Q: A tryptophan sits on a helix at the edge of an arginine-rich site. Which protein is this?

A: A DUF45 domain-containing protein from an Actinomycetes bacterium, possibly just one domain of it. The structures and binding outcomes here all come from computation, and none has been measured.

Q: The target sequence is: MAATEEFAVRRSARARRVRVRIDPDGSLLVTLPSSADEREAAEAVAQLEDWIASRRRKLREAHSVVARPSGTLPHLGELLTVVREPGRSRAHRDGERLLVPADERREAAVERWYRRSARAEVLLRLEPALEALGVQAGPISIRDQRTRWGSCSSSGALAFNWRLLLGPPELLDYVVWHEACHLVVLDHSERFWRLLESYRPDYRSPRDWLRRNGAALHL

The starting binder, a 93-residue minibinder, is: DEDEDEDEDLASLLLKADLSKEEREELIDALNALLDIFEEEGDDELLAAAEEADDGVKKGKYNEPLKKFASKMPHFPKDVYLVLFKNSSSKKQ

Structure prediction before any mutation:
Amino acid sequence: MAATEEFAVRRSARARRVRVRIDPDGSLLVTLPSSADEREAAEAVAQLEDWIASRRRKLREAHSVVARPSGTLPHLGELLTVVREPGRSRAHRDGERLLVPADERREAAVERWYRRSARAEVLLRLEPALEALGVQAGPISIRDQRTRWGSCSSSGALAFNWRLLLGPPELLDYVVWHEACHLVVLDHSERFWRLLESYRPDYRSPRDWLRRNGAALHL
Amino acid sequence: DEDEDEDEDLASLLLKADLSKEEREELIDALNALLDIFEEEGDDELLAAAEEADDGVKKGKYNEPLKKFASKMPHFPKDVYLVLFKNSSSKKQ
Repeated sequence: MAATEEFAVRRSARARRVRVRIDPDGSLLVTLPSSADEREAAEAVAQLEDWIASRRRKLREAHSVVARPSGTLPHLGELLTVVREPGRSRAHRDGERLLVPADERREAAVERWYRRSARAEVLLRLEPALEALGVQAGPISIRDQRTRWGSCSSSGALAFNWRLLLGPPELLDYVVWHEACHLVVLDHSERFWRLLESYRPDYRSPRDWLRRNGAALHL
Repeated sequence: DEDEDEDEDLASLLLKADLSKEEREELIDALNALLDIFEEEGDDELLAAAEEADDGVKKGKYNEPLKKFASKMPHFPKDVYLVLFKNSSSKKQ
């Protein structure tokens, strides 16, 4: 059968054309120009049926790669057993278990735990990289940006996406080194890639993994 | 020797005359990321050009909108490269 015809619509004053986006869970978001007829959303989805089906197949493949048993959460290639504890307000790792609130606080507590863990894991990896490169970074932030896993500003501020913790540890290692190398070479010239490769000869593997499967890295 | 798969950036994909199905999907992903950036930053001219290119590529048309967008894109925001250009098939020279 054709791809699902359910979709969300938003209007944008800046949009000049109808745009169809597929979110990581396979759901559709259609952006309409403010003056466009709502029927244009359904027409756009119908016109892109083959693309939607193809993209959803790739997403299902990515989700299969990162699939995990019910009741577990990933951390840098390890699976933690989720244990709900009444009365607990914060998530806490105890060996191979993640102790979490038993009530409605659980989701926020888990995300805060991942953000704390991400900061620690980033700093652990970043300090040796900065030393090896002979540079210093500006402020470090942990983010959840839809379109990027890390960034480096012109002033040397670094940002990292905590969802990197949901995949194999090589992903975080790669992104840390990638952003650290931007403190030396600001663009993605041949010089940048030679620099990165000199410290991480196998950088293409985690890079390719993120491209193929990164959309599936979510709670 | 340039016959090995190389790291490709968005500029390279925008200039190709004939895109494989995989290359087309890479371009669509890159354009969607750029659309979000241009909309947030308020760059209406680049947003409009990227919207036209995105629609064309998704429909399998590698035509004037894609070339028009390429001509308006003199350089990329650096913070987009990690997500957009780390494709699965690239190798270093």

Call the best design so far the template. Would E51Y with E52Y make the binder better?

A: Probably not; it looks worse, and no reliable pose emerges. In the template, both glutamates on binder helix 3 lie against target R17. E51 also touches A15 and hydrogen-bonds to the backbone of R16 and R17. Tyrosines bring bulk and remove charge, which may suit this basic loop poorly.

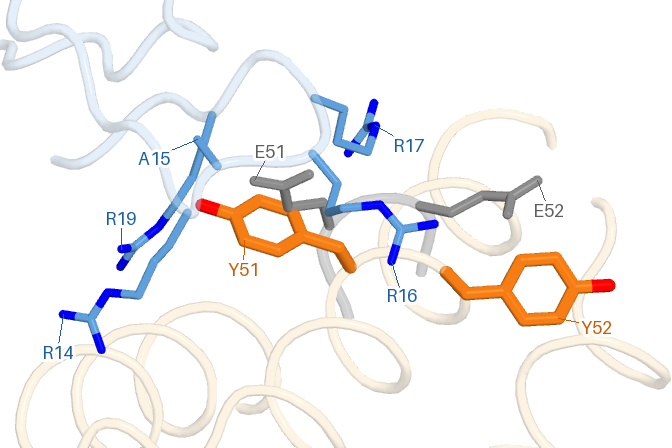
E51Y and E52Y beside target R14 to R17 and R19, with old side chains gray, new ones orange and target residues blue. The close-ups each come from a single predicted structure, whose polar contacts are dashed; a bond that most other predictions lack is treated as absent in the text.

Q: Up, down, or flat: binding after L47E and K58L?

A: Down, by prediction, with the placement uncertain. Binder L47 rests on target R14, while binder K58 hydrogen-bonds to the V20 backbone and lies against L48 and W51. Leucine cannot make that side-chain bond, and glutamate may replace the nonpolar contact poorly, but either could be responsible.

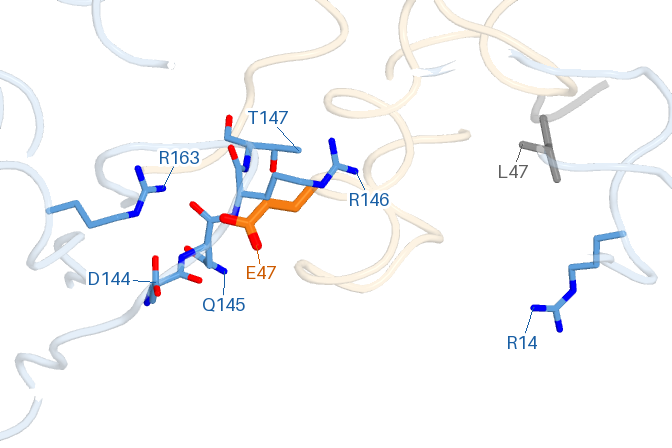
L47E laid onto the template's pose, near target R14, R146 and T147.

Q: What is your best estimate for L47V with S88R: does it strengthen, weaken or preserve binding?

A: Weakens, by this estimate, and the model cannot settle on a pose. Valine may be too short to reach target R14 as leucine does. Binder S88, in a loop, has no consistent contact to lose, though arginine adds positive charge near a basic surface.

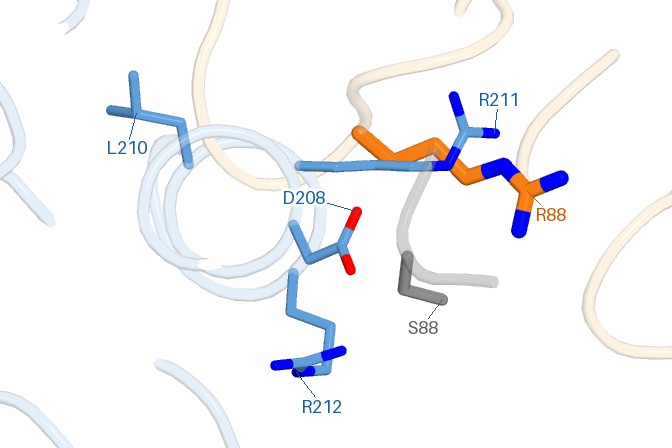
S88R laid onto the template's pose, near target D208, R211 and R212.

Q: Tell me whether L35D with Y81S binds better or worse than the template.

A: Worse, in the prediction, with no dependable docking. L35 on binder helix 2 leans on target R19, and aspartate gives up that nonpolar surface. Y81 on helix 5 has no lasting target contact, though losing its ring could affect the binder's fold.

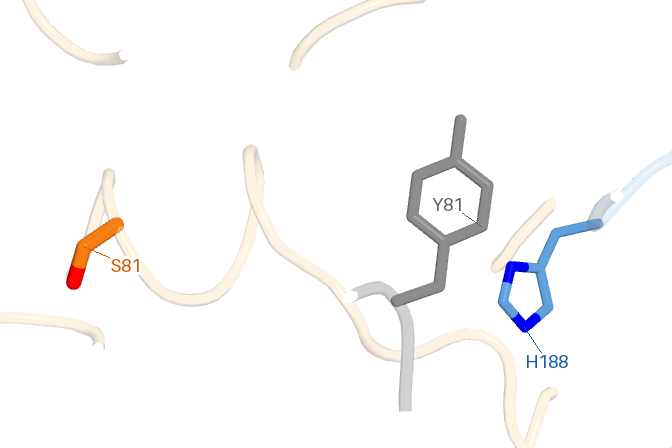
Y81S laid onto the template's pose, near target H188.

Q: Is complex formation favoured or disfavoured by E51D and E52Q?

A: Disfavoured, as modelled, and the pose is again unresolved. Both changes are mild: one shortens an acid, the other neutralises one. Binder E51 may need its full length to reach the backbone of target R16 and R17, or the charge of E52 may matter beside R17.

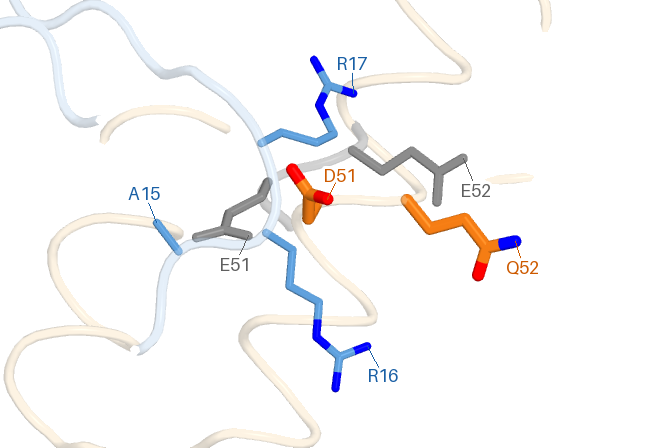
E51D and E52Q beside target A15, R16 and R17.

Q: Classify the effect of L47H, F85I and K92L on affinity: enhancing, neutral, or detrimental?

A: Detrimental, by prediction, with no trustworthy pose. Of these binder residues, only L47 has a steady contact in the template, on target R14. Histidine may fit there less well, but the other mutations cannot be excluded.

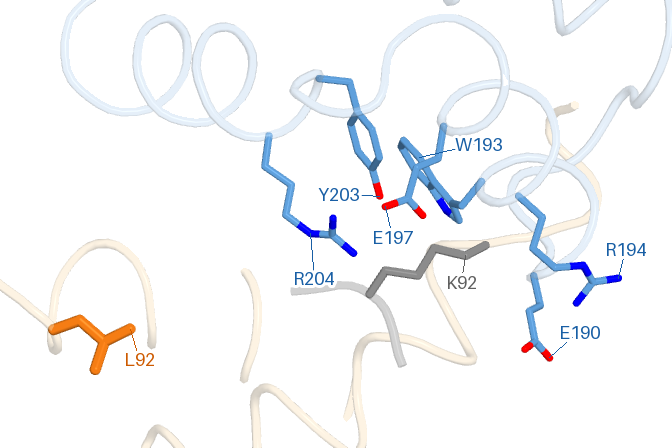
K92L laid onto the template's pose, near target E190, W193 and R204.

Q: Would E25F with K86Y make the binder better?

A: Probably, yes, and this variant becomes the template. On helix 2, E25 hydrogen-bonds to target W51, the helical tryptophan; F25 instead lies across D50, W51, S54 and R55. Binder K86 grazes target H188, while Y86 finds no regular partner here.

The binder shifts: its E22 gains a salt bridge to target R55, its D29 bonds to W51, and its K21 escapes the like charge of R57, although binder K58 loses V20 and W51. The new aromatic packing is a plausible cause, but it is not tested alone.

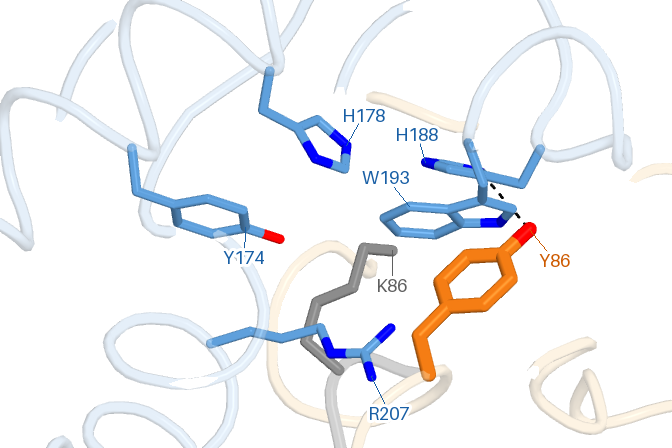
K86Y near target Y174, H178, H188, W193 and R207.

Q: Up, down, or flat after F25W and L82K?

A: Down, in the model. Binder W25 keeps target D50, W51 and S54 but loses R55. L82 has no steady contact in this template, whereas K82 sits near the positive R148. The pose moves, and binder N32 and N87 lose contacts with target R19 and R211. An oversized ring and charge repulsion are both possible causes.

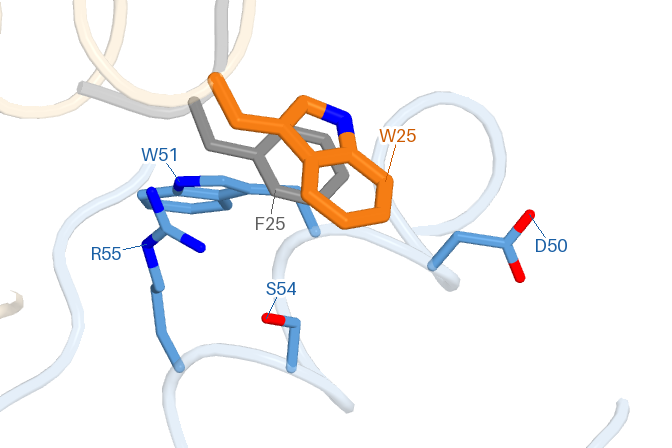
F25W beside target D50, W51, S54 and R55.

Q: Do you estimate that D55N with K78R strengthens, weakens or preserves binding?

A: Preserves it, by this estimate, so the template stays. Binder N55 still touches target R17 but loses the aspartate's salt bridge, and R78 gives up the lysine's contact with L186. In the shifted pose, binder E52 forms its own salt bridge to R17, which may compensate.

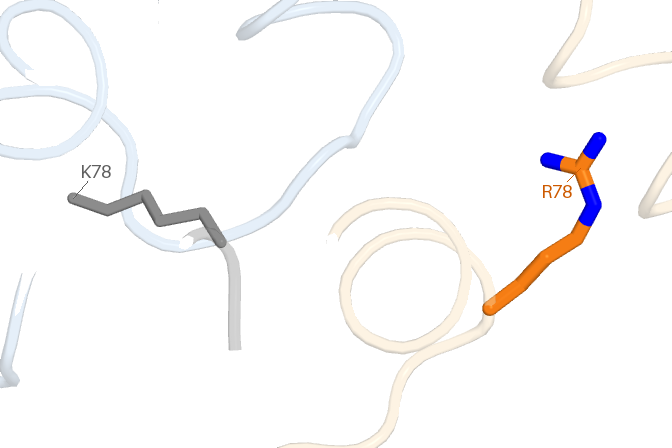
K78R, with the old binder laid onto the new pose and no target residue near enough to draw.

Q: Does L35V with D36E leave the binder better or worse than the template?

A: Better, as predicted, and both mutations carry forward. Binder V35 keeps the contact with target R19. D36 pairs with R19 and R21, whereas the longer E36 pairs with R21 and R146 and lies along R146 and T147. Binder E51 picks up a salt bridge to R19. The extra reach seems to spread the acids over more arginines, though valine may contribute too.

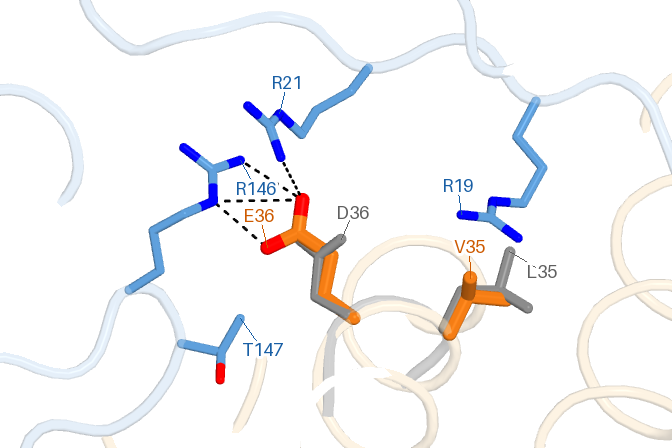
L35V and D36E beside target R19, R21, R146 and T147.

Q: Is complex formation favoured or disfavoured by E51L and D54N?

A: Strongly disfavoured, by prediction, with no convincing pose. Binder E51 now touches target A15 and R17, bonds to the R16 backbone and pairs with R19. Leucine can make neither polar interaction. Binder D54 has no stable contact, so E51 is the likelier cause, consistent with the tyrosine and aspartate variants.

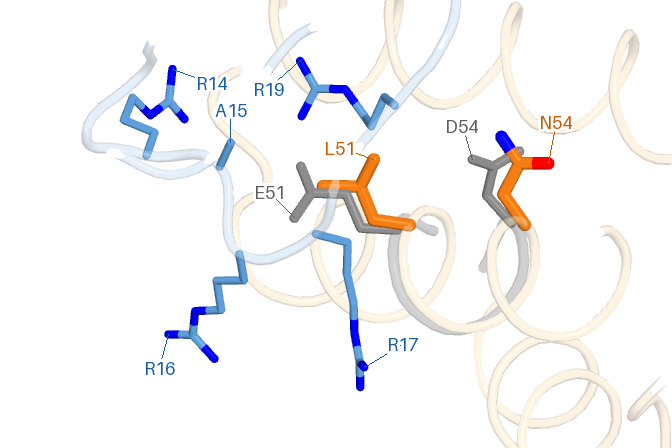
E51L and D54N laid onto the template's pose, beside target R14 to R17 and R19.

Q: How would you classify K58L with S88I: enhancing, neutral, or detrimental?

A: Detrimental to predicted affinity. Binder L58 keeps the lysine's contact with target L48 and adds Q47, while position 88 stays unengaged. The pose shifts, bringing binder F85 against target Y174, H178 and R207. These added contacts do not explain the decline.

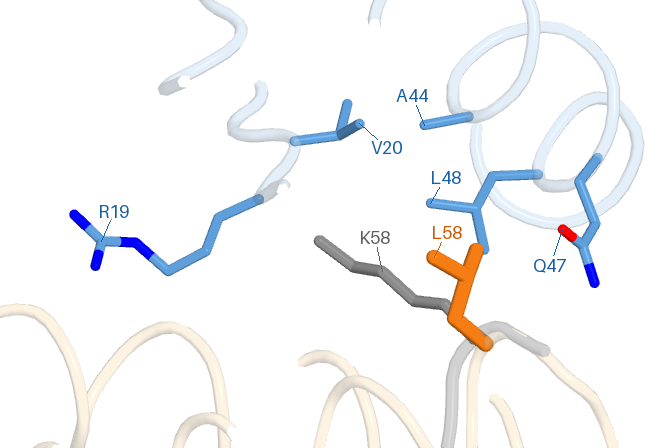
K58L near target R19, V20, A44, Q47 and L48.

Q: Would L47Y, D54L and L82S make the binder better?

A: Probably, yes, and all three enter the template. Binder Y47 retains target R14, adds A15 and hydrogen-bonds to R19. L54 rests on R19, where the aspartate has no steady partner, and position 82 stays out of contact. As the pose adjusts, binder K58 bonds to the V18 backbone. Arginine offers a flat head and a hydrocarbon stem, so tyrosine and leucine may help by covering them, though the credit cannot be divided.

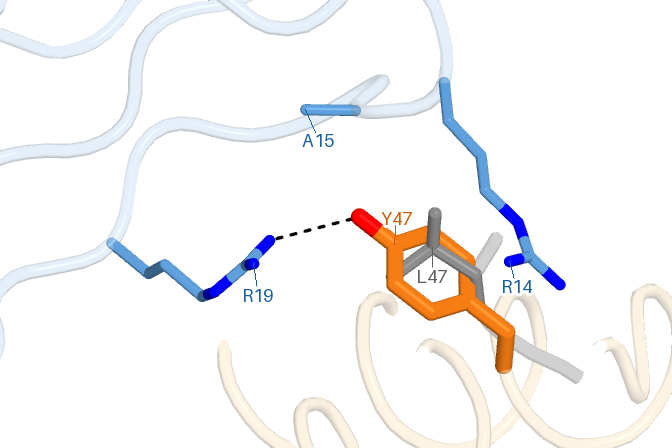
L47Y beside target R14, A15 and R19.

Q: Up, down, or flat with E40I, K78V and S89Y?

A: Far down, in the prediction, and the binder has no credible placement. Isoleucine removes the salt bridge from binder E40 to target R148. Binder K78 and S89 only brush H188 and C152. The lost charge pair is a natural suspect, but a bulky tyrosine could also crowd the site.

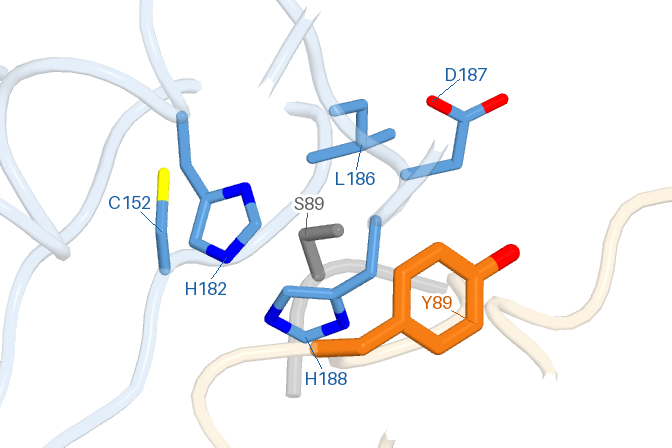
S89Y near target C152, H182, L186, D187 and H188.

Q: What is your estimate for E36Y with A48Q: stronger, weaker or preserved binding?

A: Much weaker, by this estimate. Binder Y36 touches target R21 and R146 but loses both salt bridges and the T147 contact. Q48 hydrogen-bonds to R16 and the R14 backbone, where alanine only skims R16. The pose shifts, and binder F25 loses target R55. The new bonds apparently cannot offset the losses, suggesting that position 36 needs its charge.

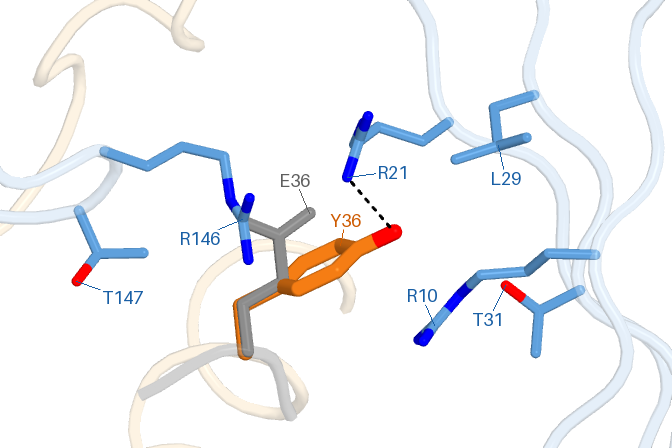
E36Y near target R10, R21, R146 and T147.

Q: Tell me whether I37F with K58M binds better or worse than the template.

A: Better, as computed, and this becomes the template. Binder I37 touches target T147 and R148; F37 lies on R148 only. M58 keeps L48 and trades the lysine's bond to V18 for a backbone hydrogen bond with Q47. In the adjusted pose, binder N32, E36 and K78 gain packing on target R19, R146 and L186, while E41 loses its salt bridge to R148 and Y47 its bond to R19. A ring may suit R148, and flexible methionine may fit better than branched leucine, but neither is isolated.

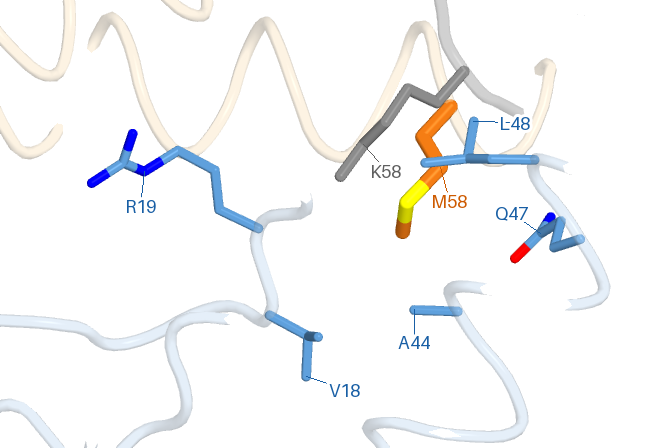
K58M near target V18, R19, A44, Q47 and L48.

Q: Is complex formation favoured or disfavoured by D55S and S88D?

A: Disfavoured, according to the model. Binder S55 touches target R17 without the salt bridge, and D88 loses the serine's backbone hydrogen bond to R211. The pose moves, costing contacts with target R19 and L186. Since the D55N variant holds level without that salt bridge, its loss may not be the whole explanation.

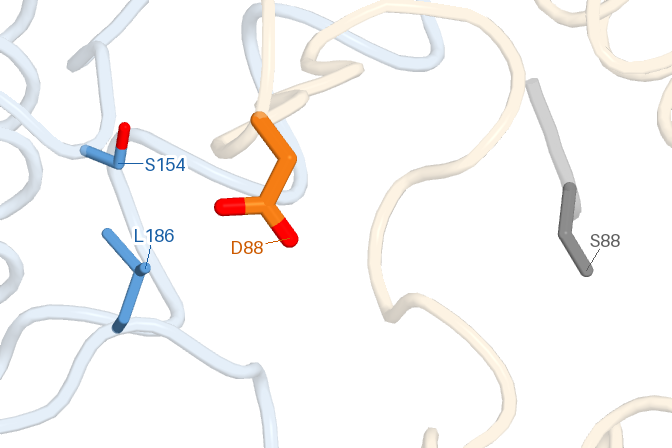
S88D, with the old binder laid onto the new pose, near target S154 and L186.

Q: Which design comes out best overall?

A: The one carrying E25F, L35V, D36E, I37F, L47Y, D54L, K58M, L82S and K86Y. It is predicted to bind far better than the start, with a confidently modelled interface.

Its sequence is: DEDEDEDEDLASLLLKADLSKEERFELIDALNALVEFFEEEGDDELYAAAEEALDGVMKGKYNEPLKKFASKMPHFPKDVYSVLFYNSSSKKQ

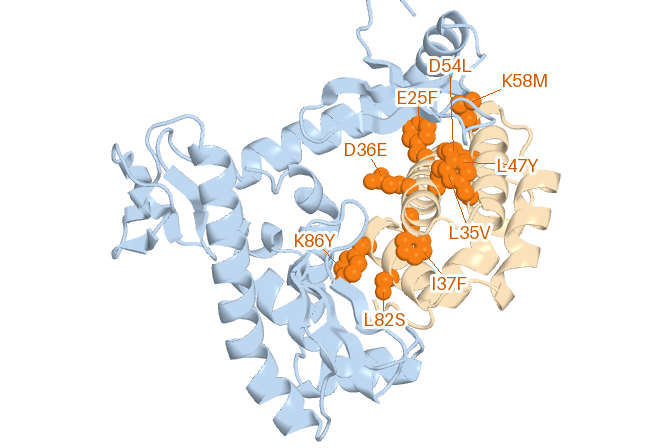
The final complex, with the target pale blue, the binder pale orange and side chains that differ from the start as orange spheres.

Q: What does this target want from a binder?

A: The predictions favour acids that pair with its arginines, interspersed with nonpolar side chains that cover them. On binder helix 2, that means phenylalanine at 25 over target W51, acids at 22 and 29 for R55, valine at 35 on R19, and phenylalanine at 37 on R148. Glutamates at 36, 39 and 40 engage R146, R10 and R19, and R148, respectively.

On helix 3, they favour glutamate at 51 against the target's A15 to R17 loop, acids at 44, 52 and 55 for R14 and R17, tyrosine at 47 on R14, leucine at 54 on R19, and methionine at 58 on L48. Helix 5 adds aromatic contacts in the final model, with F85 against target H178 and W193, and Y86 against R148 to G150.

They argue against replacing binder E51, removing the charge at 36 or 40, putting leucine at 58, or placing lysine at 82 near target R148. Every variant combines mutations, so each single-position preference remains an inference.